Scientist: The target is protein Syd from Idiomarina loihiensis: MKTLEESIDALMTRYKENVPVRYTEYVEEWNSPIYGTVIDENTVEWTPCRQPEALNFDDLESALEMSFHQSIKTLFGRWYAGDLALDYQGHTISLLQTQSAEDGERLLENITGHILMKRRLKQPETVFIGLGSEDDGLLVTIDNQSGAVGLEWVGKEQHDVLSDSLAAWLDNCQPQVETDKNS

The starting nanobody, numbered sequentially along its chain, is: EVQLVESGGGLVQAGGSLRLFCAASGFTVLANYMAWLRQAPGKRREWVALIHSTGRTDYADSVKDRFTISRDNAKNTVSLQMNSLKPEDTAIYFCAAKTDYTWRKTEYDYWGQGTQVTVSS

Backbone model:
């Protein structure tokens, strides 16, 4: 039986093994703990590292008068990493991560905006965890009440449920491998 | 299809006011950021104001206290109230939206065609 933490860690291990050189945007002011070799003014190599203290949701939960599903807090509180390019059942997904404590603060502000939007629209509250790579505005989200992973368009409700849990969903995601050597 | 359409531009005397509107279609404007940028003749495009989905606003120093960004979720619009206009405010004003939840260094995802504001002395 695999915990969510174990599923996240296993995915991170698979990602490092299958994507041996990883690039992300270089933002010098962030001084991110994941940064390695700077390639140019906009690009840096990165390696995941554990957050020394998990991203803290307590103040946000108090301000919004809600509790976030534990899977959301665990996902965004475990690693600093670049976004992970994943394949799920033949579809390309970018799984969001945070790259630094400052990036985590921006994540929490964006989550706040998303929750306020859902409340204004009287929709079930979800939290985005990823982007569908093929379509503008397509999100991968967690339903905050149930923990279900699903697809939703910005401003709309989840229209497809991909998995009942984040751990199960992550266990079925594979790193997207660049194939230009085989073309 | 997502589109942003600006309106409300025109000719105004220095010291006057204008209100610009940006109408969004194809999605709600409650995503990450909505912003106004401007480009004066012979100059680079510059950021003017933004409004976050939380309602947080921010302004370029050159327009602070004179311009106010706001949004109307029922009409799916963002507006820019411009007071105490100066000749240096003359520019094409663009509405832009950012829906990319990666929130790092990024470009806006959607742009309007712009609306001309001309401030005569």
């Amino acid at each position: 039986m695999k915990t969510l933490e174990e599923s996240i860690d296993a995915l991170m291990t698979r990602y490092k093994e299958n994507v041996p050189v990883r690039y992300t945007e270089y933002v010098e002011e962030w001084n991110s703990p994941i940064y390695g070799t700077v390639i140019d003014e906009n690009t840096v190599e990165w390696t995941p590292c554990r957050q020394p203290e998990a991203l803290n949701f307590d103040d946000l939960e108090s301000a919004l008068e809600m509790s976030f599903h534990q899977s959301i807090k665990t996902l965004f509180g475990r690693w600093y990493a670049g976004d992970l390019a994943l394949d799920y059942q033949g579809h390309t997904i970018s799984l969001l991560q945070t790259q630094s404590a400052e990036d985590g603060e921006r994540l929490l502000e964006n989550i706040t905006g998303h929750i306020l939007m859902k409340r204004r629209l009287k929709q079930p509250e979800t939290v985005f965890i990823g982007l569908g790579s093929e379509d503008d505005g397509l999100l991968v989200t967690i339903d905050n009440q149930s923990g279900a992973v699903g697809l939703e368009w910005v401003g709309k409700e989840q229209h497809d449920v991909l998995s009942d849990s984040l751990a199960a969903w992550l266990d079925n995601c594979q790193p997207q491998v660049e194939t230009d050597k085989n073309s | 299809e997502v589109q942003l359409v600006e309106s409300g531009g025109g000719l105004v005397q220095a010291g006057g006011s204008l209100r610009l509107f940006c109408a969004a279609s194809g999605f709600t404007v409650l995503a990450n950021y909505m912003a106004w940028l401007r480009q004066a003749p012979g100059k680079r495009r510059e950021w003017v104001a933004l409004i976050h989905s939380t309602g947080r606003t921010d302004y370029a120093d050159s327009v602070k206290d004179r311009f106010t960004i706001s949004r109307d979720n029922a009409k799916n619009t963002v507006s820019l109230q411009m007071n105490s206009l100066k000749p240096e405010d003359t520019a094409i004003y663009f509405c832009a939206a950012k829906t990319d939840y990666t929130w790092r260094k990024t470009e806006y995802d959607y742009w309007g065609q712009g609306t001309q504001v001309t401030v005569s002395s």

Colleague: All the structures and binding outcomes here are computed predictions, and none comes from an assay.

Scientist: The first round is His52Ser, in the binder's CDR2. His52 rests against Syd's Glu109 and Asn110 and hydrogen-bonds to the latter. Is predicted binding diminished in this variant?

Colleague: Yes, it is predicted to be diminished, so the starting design remains the current lead. The variant has no reliable modelled pose, but serine is probably too short to replace the ring's packing and hydrogen bond.

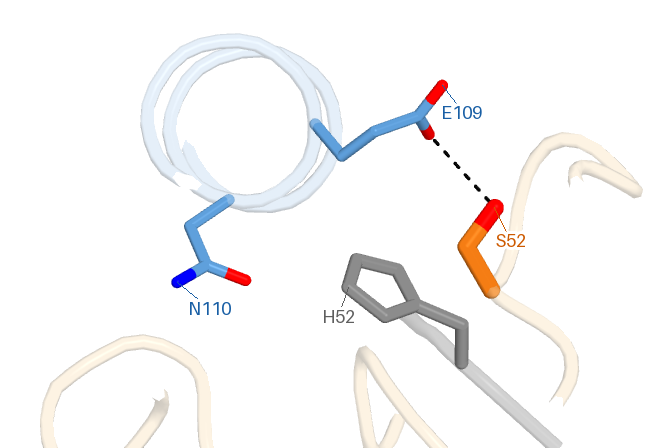
His52Ser beside Syd's Glu109 and Asn110, with the old side chain in gray, the new one in orange and target residues in blue. Throughout, dashed lines are the polar contacts of just the one model drawn; some don't hold up in repeat predictions, and the text doesn't count them.

Scientist: In CDR1, Leu30 lies against Syd's Met117 and Arg120. Relative to the current lead, is Leu30Val a tighter or a looser binder?

Colleague: Neither; its predicted affinity is about the same, and the lead keeps leucine. Valine's contacts are uncertain, though the tie suggests that leucine's extra reach adds little.

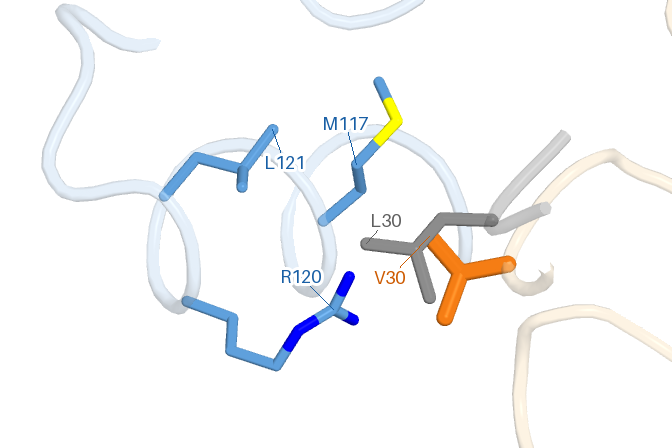
Leu30Val with Syd's Met117, Arg120 and Leu121.

Scientist: Leu30Phe puts an aromatic ring in place of that same leucine, next to Syd's Met117 and Arg120. Does it compromise binding?

Colleague: Yes, it is predicted to, and the lead is unchanged. There is no dependable pose to inspect, but a large, rigid ring may be hard to fit against this part of Syd's helix.

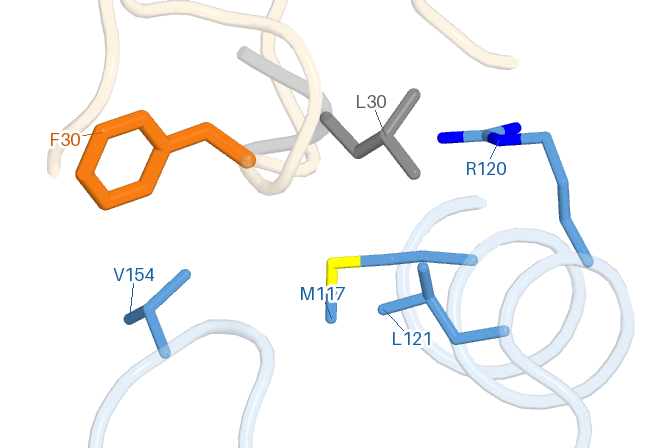
Leu30Phe with Syd's Met117, Arg120, Leu121 and Val154.

Scientist: Leu30Ser offers Syd's Met117 and Arg120 a small polar side chain instead of leucine. Would this variant outcompete the current lead?

Colleague: Yes, on the predictions it plausibly would, and it becomes the current lead. Ser30 only grazes Syd's Arg120, while the binder's Thr106 gains a hydrogen bond to Syd's Glu25. Less bulk at position 30 may let the nanobody settle differently, though the local contacts alone don't explain the gain.

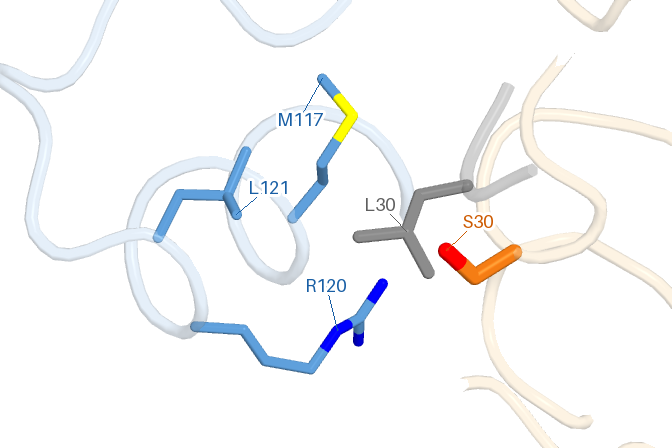
Leu30Ser with Syd's Met117, Arg120 and Leu121.

Scientist: In CDR3, Trp103 contacts Syd's Leu96, Asp103, Arg106 and Leu107, and hydrogen-bonds to that aspartate. Does Trp103Met weaken or strengthen binding?

Colleague: It greatly weakens predicted binding, so tryptophan stays. The variant can't be placed with confidence. Methionine is hydrophobic, but it lacks both the broad, flat indole ring and its hydrogen-bond donor, which probably suit this mix of leucines and charged residues.

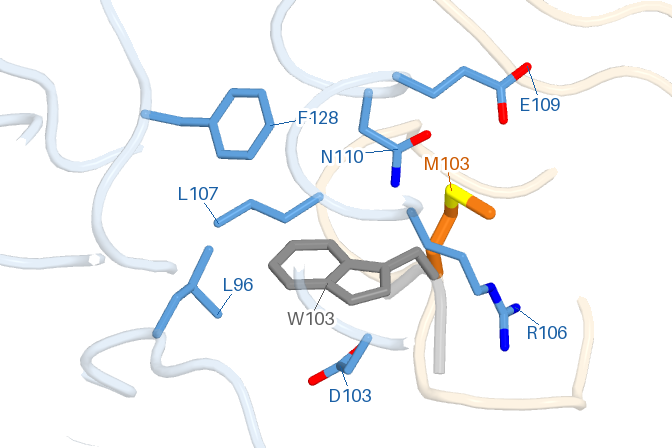
Trp103Met with Syd's Leu96, Asp103, Arg106, Leu107 and Phe128 among the residues drawn.

Scientist: Trp103Thr puts a hydroxyl group where tryptophan meets those leucines and bonds to Syd's Asp103. What is the expected outcome?

Colleague: Probably much diminished binding, and the lead again keeps Trp103. No trustworthy pose emerges. Threonine can donate a hydrogen bond but has little reach, so both replacements suggest that this site needs tryptophan's size and shape.

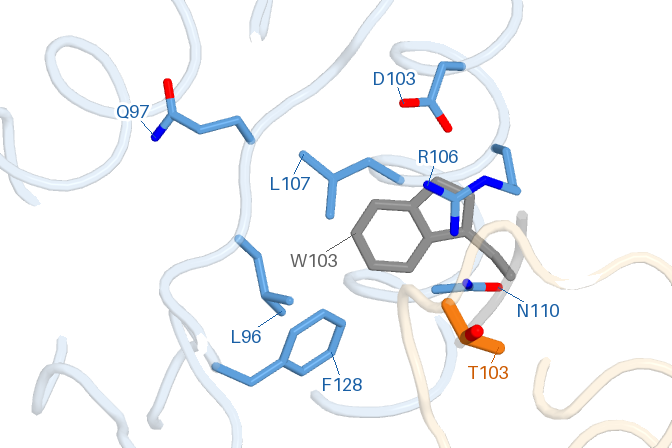
Trp103Thr with Syd's Leu96, Gln97, Asp103, Arg106 and Leu107 among the residues drawn.

Scientist: Ser30Asn changes the binder's serine that just brushes Syd's Arg120. Is binding diminished in this variant?

Colleague: Yes, predicted binding is sharply diminished, and Ser30 stays. Polarity alone doesn't seem to account for serine's advantage. Nor does size neatly order the results, since asparagine is no bigger than leucine. Its amide might lose water without finding a partner, but with no reliable pose that is a guess.

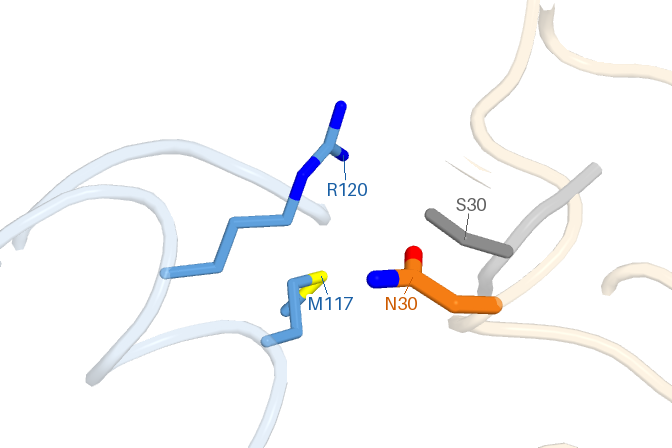
Ser30Asn with Syd's Met117 and Arg120.

Scientist: Next door in CDR1, Ala31 touches Syd's Met117. Is Ala31Tyr a tighter or a looser binder than the current lead?

Colleague: Much tighter, by prediction, and it becomes the current lead, carrying Ser30 along. Tyr31 keeps the contact with Syd's Met117 and also reaches Val154. The binder's Thr106 adds packing and a backbone hydrogen bond with Syd's Glu25, while its Thr54 loses contact with Syd's Glu109. The ring probably helps by covering a hydrophobic patch that alanine's methyl group cannot span.

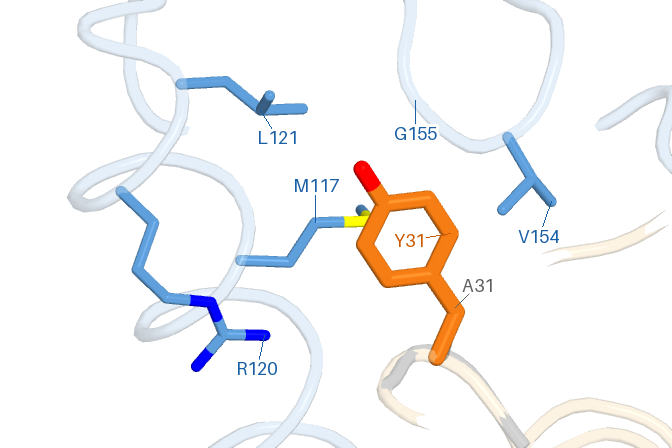
Ala31Tyr with Syd's Met117, Arg120, Leu121, Val154 and Gly155.

Scientist: His52Tyr/Lys105Tyr changes two binder loops. His52 sits against Syd's Glu109 and bonds to Asn110, while Lys105 in CDR3 hardly reaches Syd's Glu25. Does the pair compromise binding?

Colleague: Yes, severely in the prediction, so neither mutation is kept. The new contacts can't be established. Tyrosine may be too large to reproduce histidine's hydrogen-bond geometry, but either mutation could be responsible.

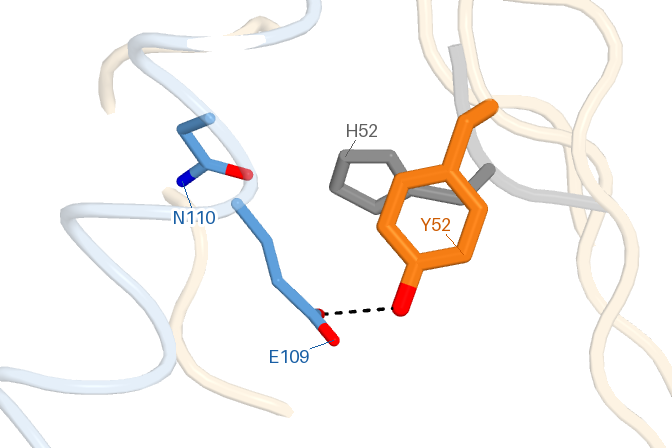
The His52Tyr mutation of this pair, with Syd's Glu109 and Asn110.

Scientist: His52Glu/Asp100Val changes two binder residues that touch Syd's Asn110. His52 hydrogen-bonds to it, and Asp100 in CDR3 makes a backbone hydrogen bond with it. Would this variant outcompete the current lead?

Colleague: No, it is predicted to lose by a wide margin, and the lead stands. Its pose is unresolved. Glutamate at position 52 would put a negative charge near Syd's Glu109, which could repel it, although this round doesn't separate that from valine's effect.

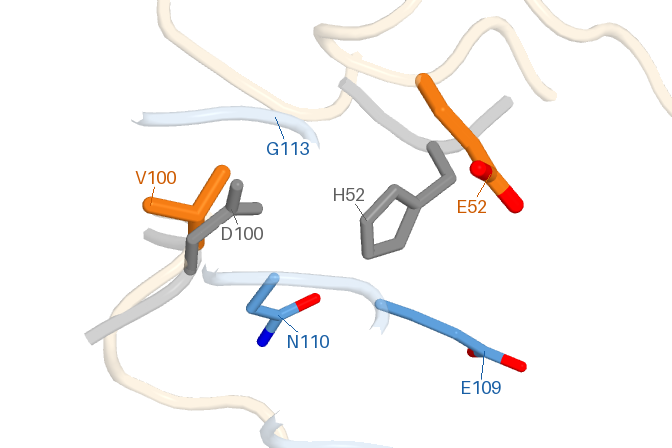
His52Glu/Asp100Val with Syd's Glu109, Asn110 and Gly113.

Scientist: Asp100Ile/Thr102Arg lies wholly within CDR3. Asp100 has that contact and backbone bond with Syd's Asn110, and Thr102 only skims Syd's Leu131. Does the pair weaken or strengthen binding?

Colleague: It strengthens predicted binding, and both mutations join the current lead. Ile100 keeps the interactions with Syd's Asn110 and adds contact with His114, which the binder's Tyr101 now touches too. Arg102 lies more fully against Syd's Leu131. A backbone bond can survive a side-chain swap, and both new residues offer more hydrocarbon surface, so better packing is a likely reason. Neither mutation can take the credit alone.

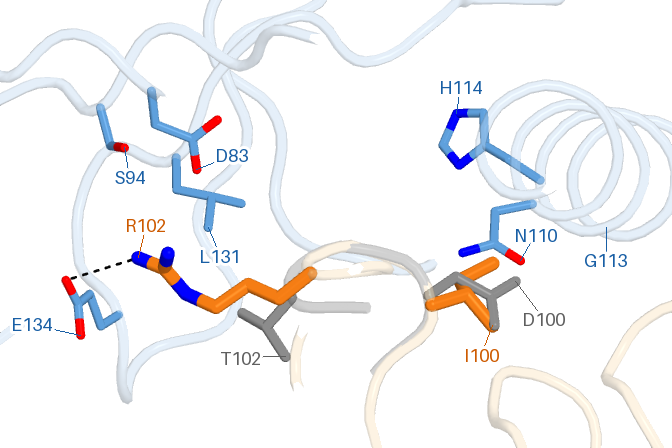
Asp100Ile/Thr102Arg with Syd's Asn110, His114, Leu131 and Glu134 among the residues drawn.

Scientist: Back in CDR2, Thr54 leans on Syd's Thr112. What is the expected outcome of Thr54Gln?

Colleague: Probably diminished binding, so Thr54 stays. Gln54 keeps the contact with Syd's Thr112 and both touches and hydrogen-bonds to Glu109. The binder's Arg102 also gains a salt bridge to Syd's Asp136, and Trp103 gains packing against Syd's Asp103. However, the binder's Arg56 comes close to Syd's Arg106, and Ile100 and Trp103 lose contact with Syd's His114 and Phe128, respectively. Repulsion between the arginines and the lost packing may outweigh the new bonds.

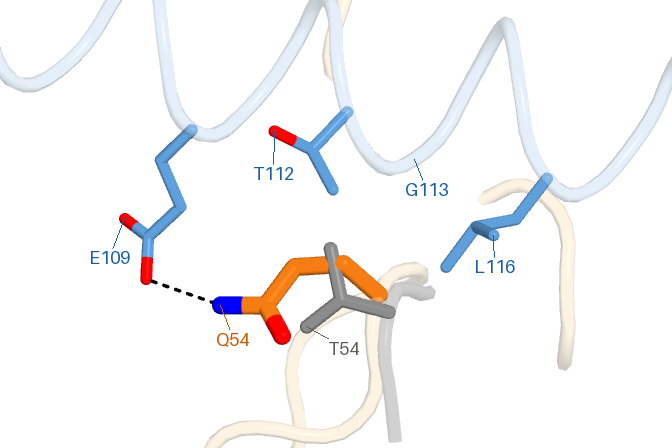
Thr54Gln with Syd's Glu109, Thr112, Gly113 and Leu116.

Scientist: Arg102Met removes the charge from the binder residue lying against Syd's Leu131. Does it compromise binding?

Colleague: No, its predicted binding about matches the current lead, which keeps arginine. Met102 touches Syd's Leu131 and Glu134, while Thr54 and Trp103 gain packing with Syd's Glu109 and Asp103, respectively. In exchange, Tyr31 loses Syd's Val154 and Gly155, and Ile100 loses Syd's His114. These shifts may cancel, and a positive charge at position 102 seems dispensable.

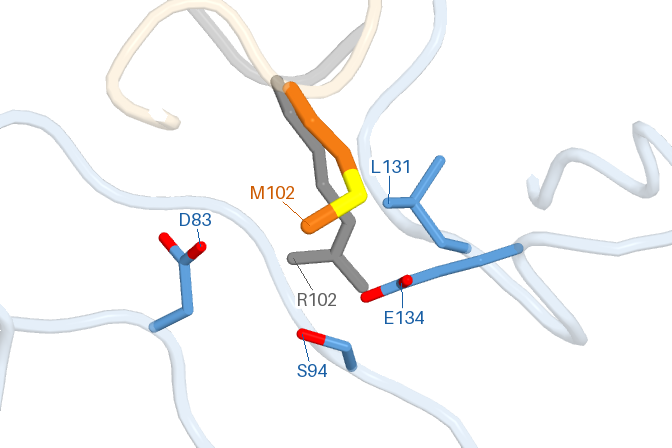
Arg102Met with Syd's Asp83, Ser94, Leu131 and Glu134.

Scientist: Arg104 in CDR3 forms salt bridges with Syd's Asp83 and Asp103, hydrogen-bonds to the backbone of Gln97, and lies against Trp30, Gln99 and Asp103. Is Arg104His a tighter or a looser binder than the current lead?

Colleague: Neither; computed affinity is about level, and Arg104 stays. His104 gives up the salt bridges and Syd's Trp30, but hydrogen-bonds to Asp83 and the Gln97 backbone and still touches Gln99 and Asp103. The binder's Arg102 gains a salt bridge to Syd's Asp136, and Trp103 adds packing with Syd's Thr98 and Asp103. Together these plausibly make up for the losses.

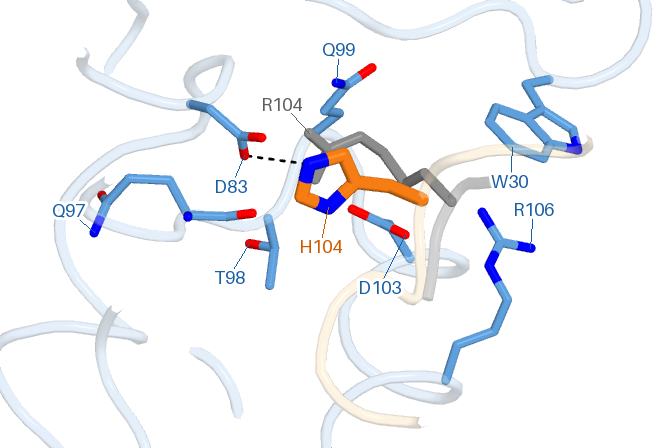
Arg104His with Syd's Trp30, Asp83, Gln97, Gln99 and Asp103 among the residues drawn.

Scientist: Which design comes out best overall?

Colleague: The one carrying Leu30Ser/Ala31Tyr/Asp100Ile/Thr102Arg. Its interface is confidently modelled, and it is predicted to bind far better than the start: EVQLVESGGGLVQAGGSLRLFCAASGFTVSYNYMAWLRQAPGKRREWVALIHSTGRTDYADSVKDRFTISRDNAKNTVSLQMNSLKPEDTAIYFCAAKTIYRWRKTEYDYWGQGTQVTVSS

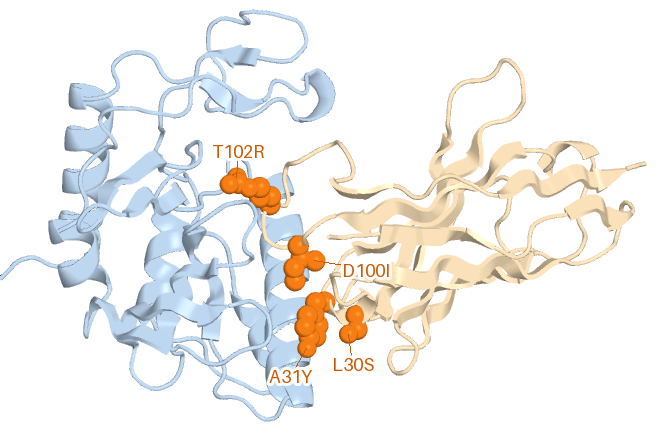
The whole final complex, with Syd in pale blue, the binder in pale orange and the side chains that differ from the start as orange spheres.

Scientist: So what does Syd want from a binder?

Colleague: The predictions favor large aromatic side chains on its hydrophobic patches. The binder's Trp103 covers Syd's Leu96, Leu107 and Phe128 while bonding to Asp103, and Tyr31 spans Syd's Met117, Val154 and Gly155. Tyr101, which no round varies, meets Syd's His114, Phe128, Leu139 and Val154.

Elsewhere in CDR3, they favor isoleucine at position 100 paired with a long side chain at 102, either arginine or methionine. Position 104 accepts arginine or histidine, both able to bond with Syd's Asp83 and the Gln97 backbone. In CDR2, the favored arrangement has His52 bonded to Syd's Asn110, a compact Thr54, and Arg56 paired with Syd's Glu109. At position 30 in CDR1, serine does best of those tried.

The predictions argue against shrinking Trp103, replacing His52, or putting phenylalanine or asparagine at position 30. They also disfavor glutamine at 54, where an added hydrogen bond comes with like charges drawn together and packing lost elsewhere.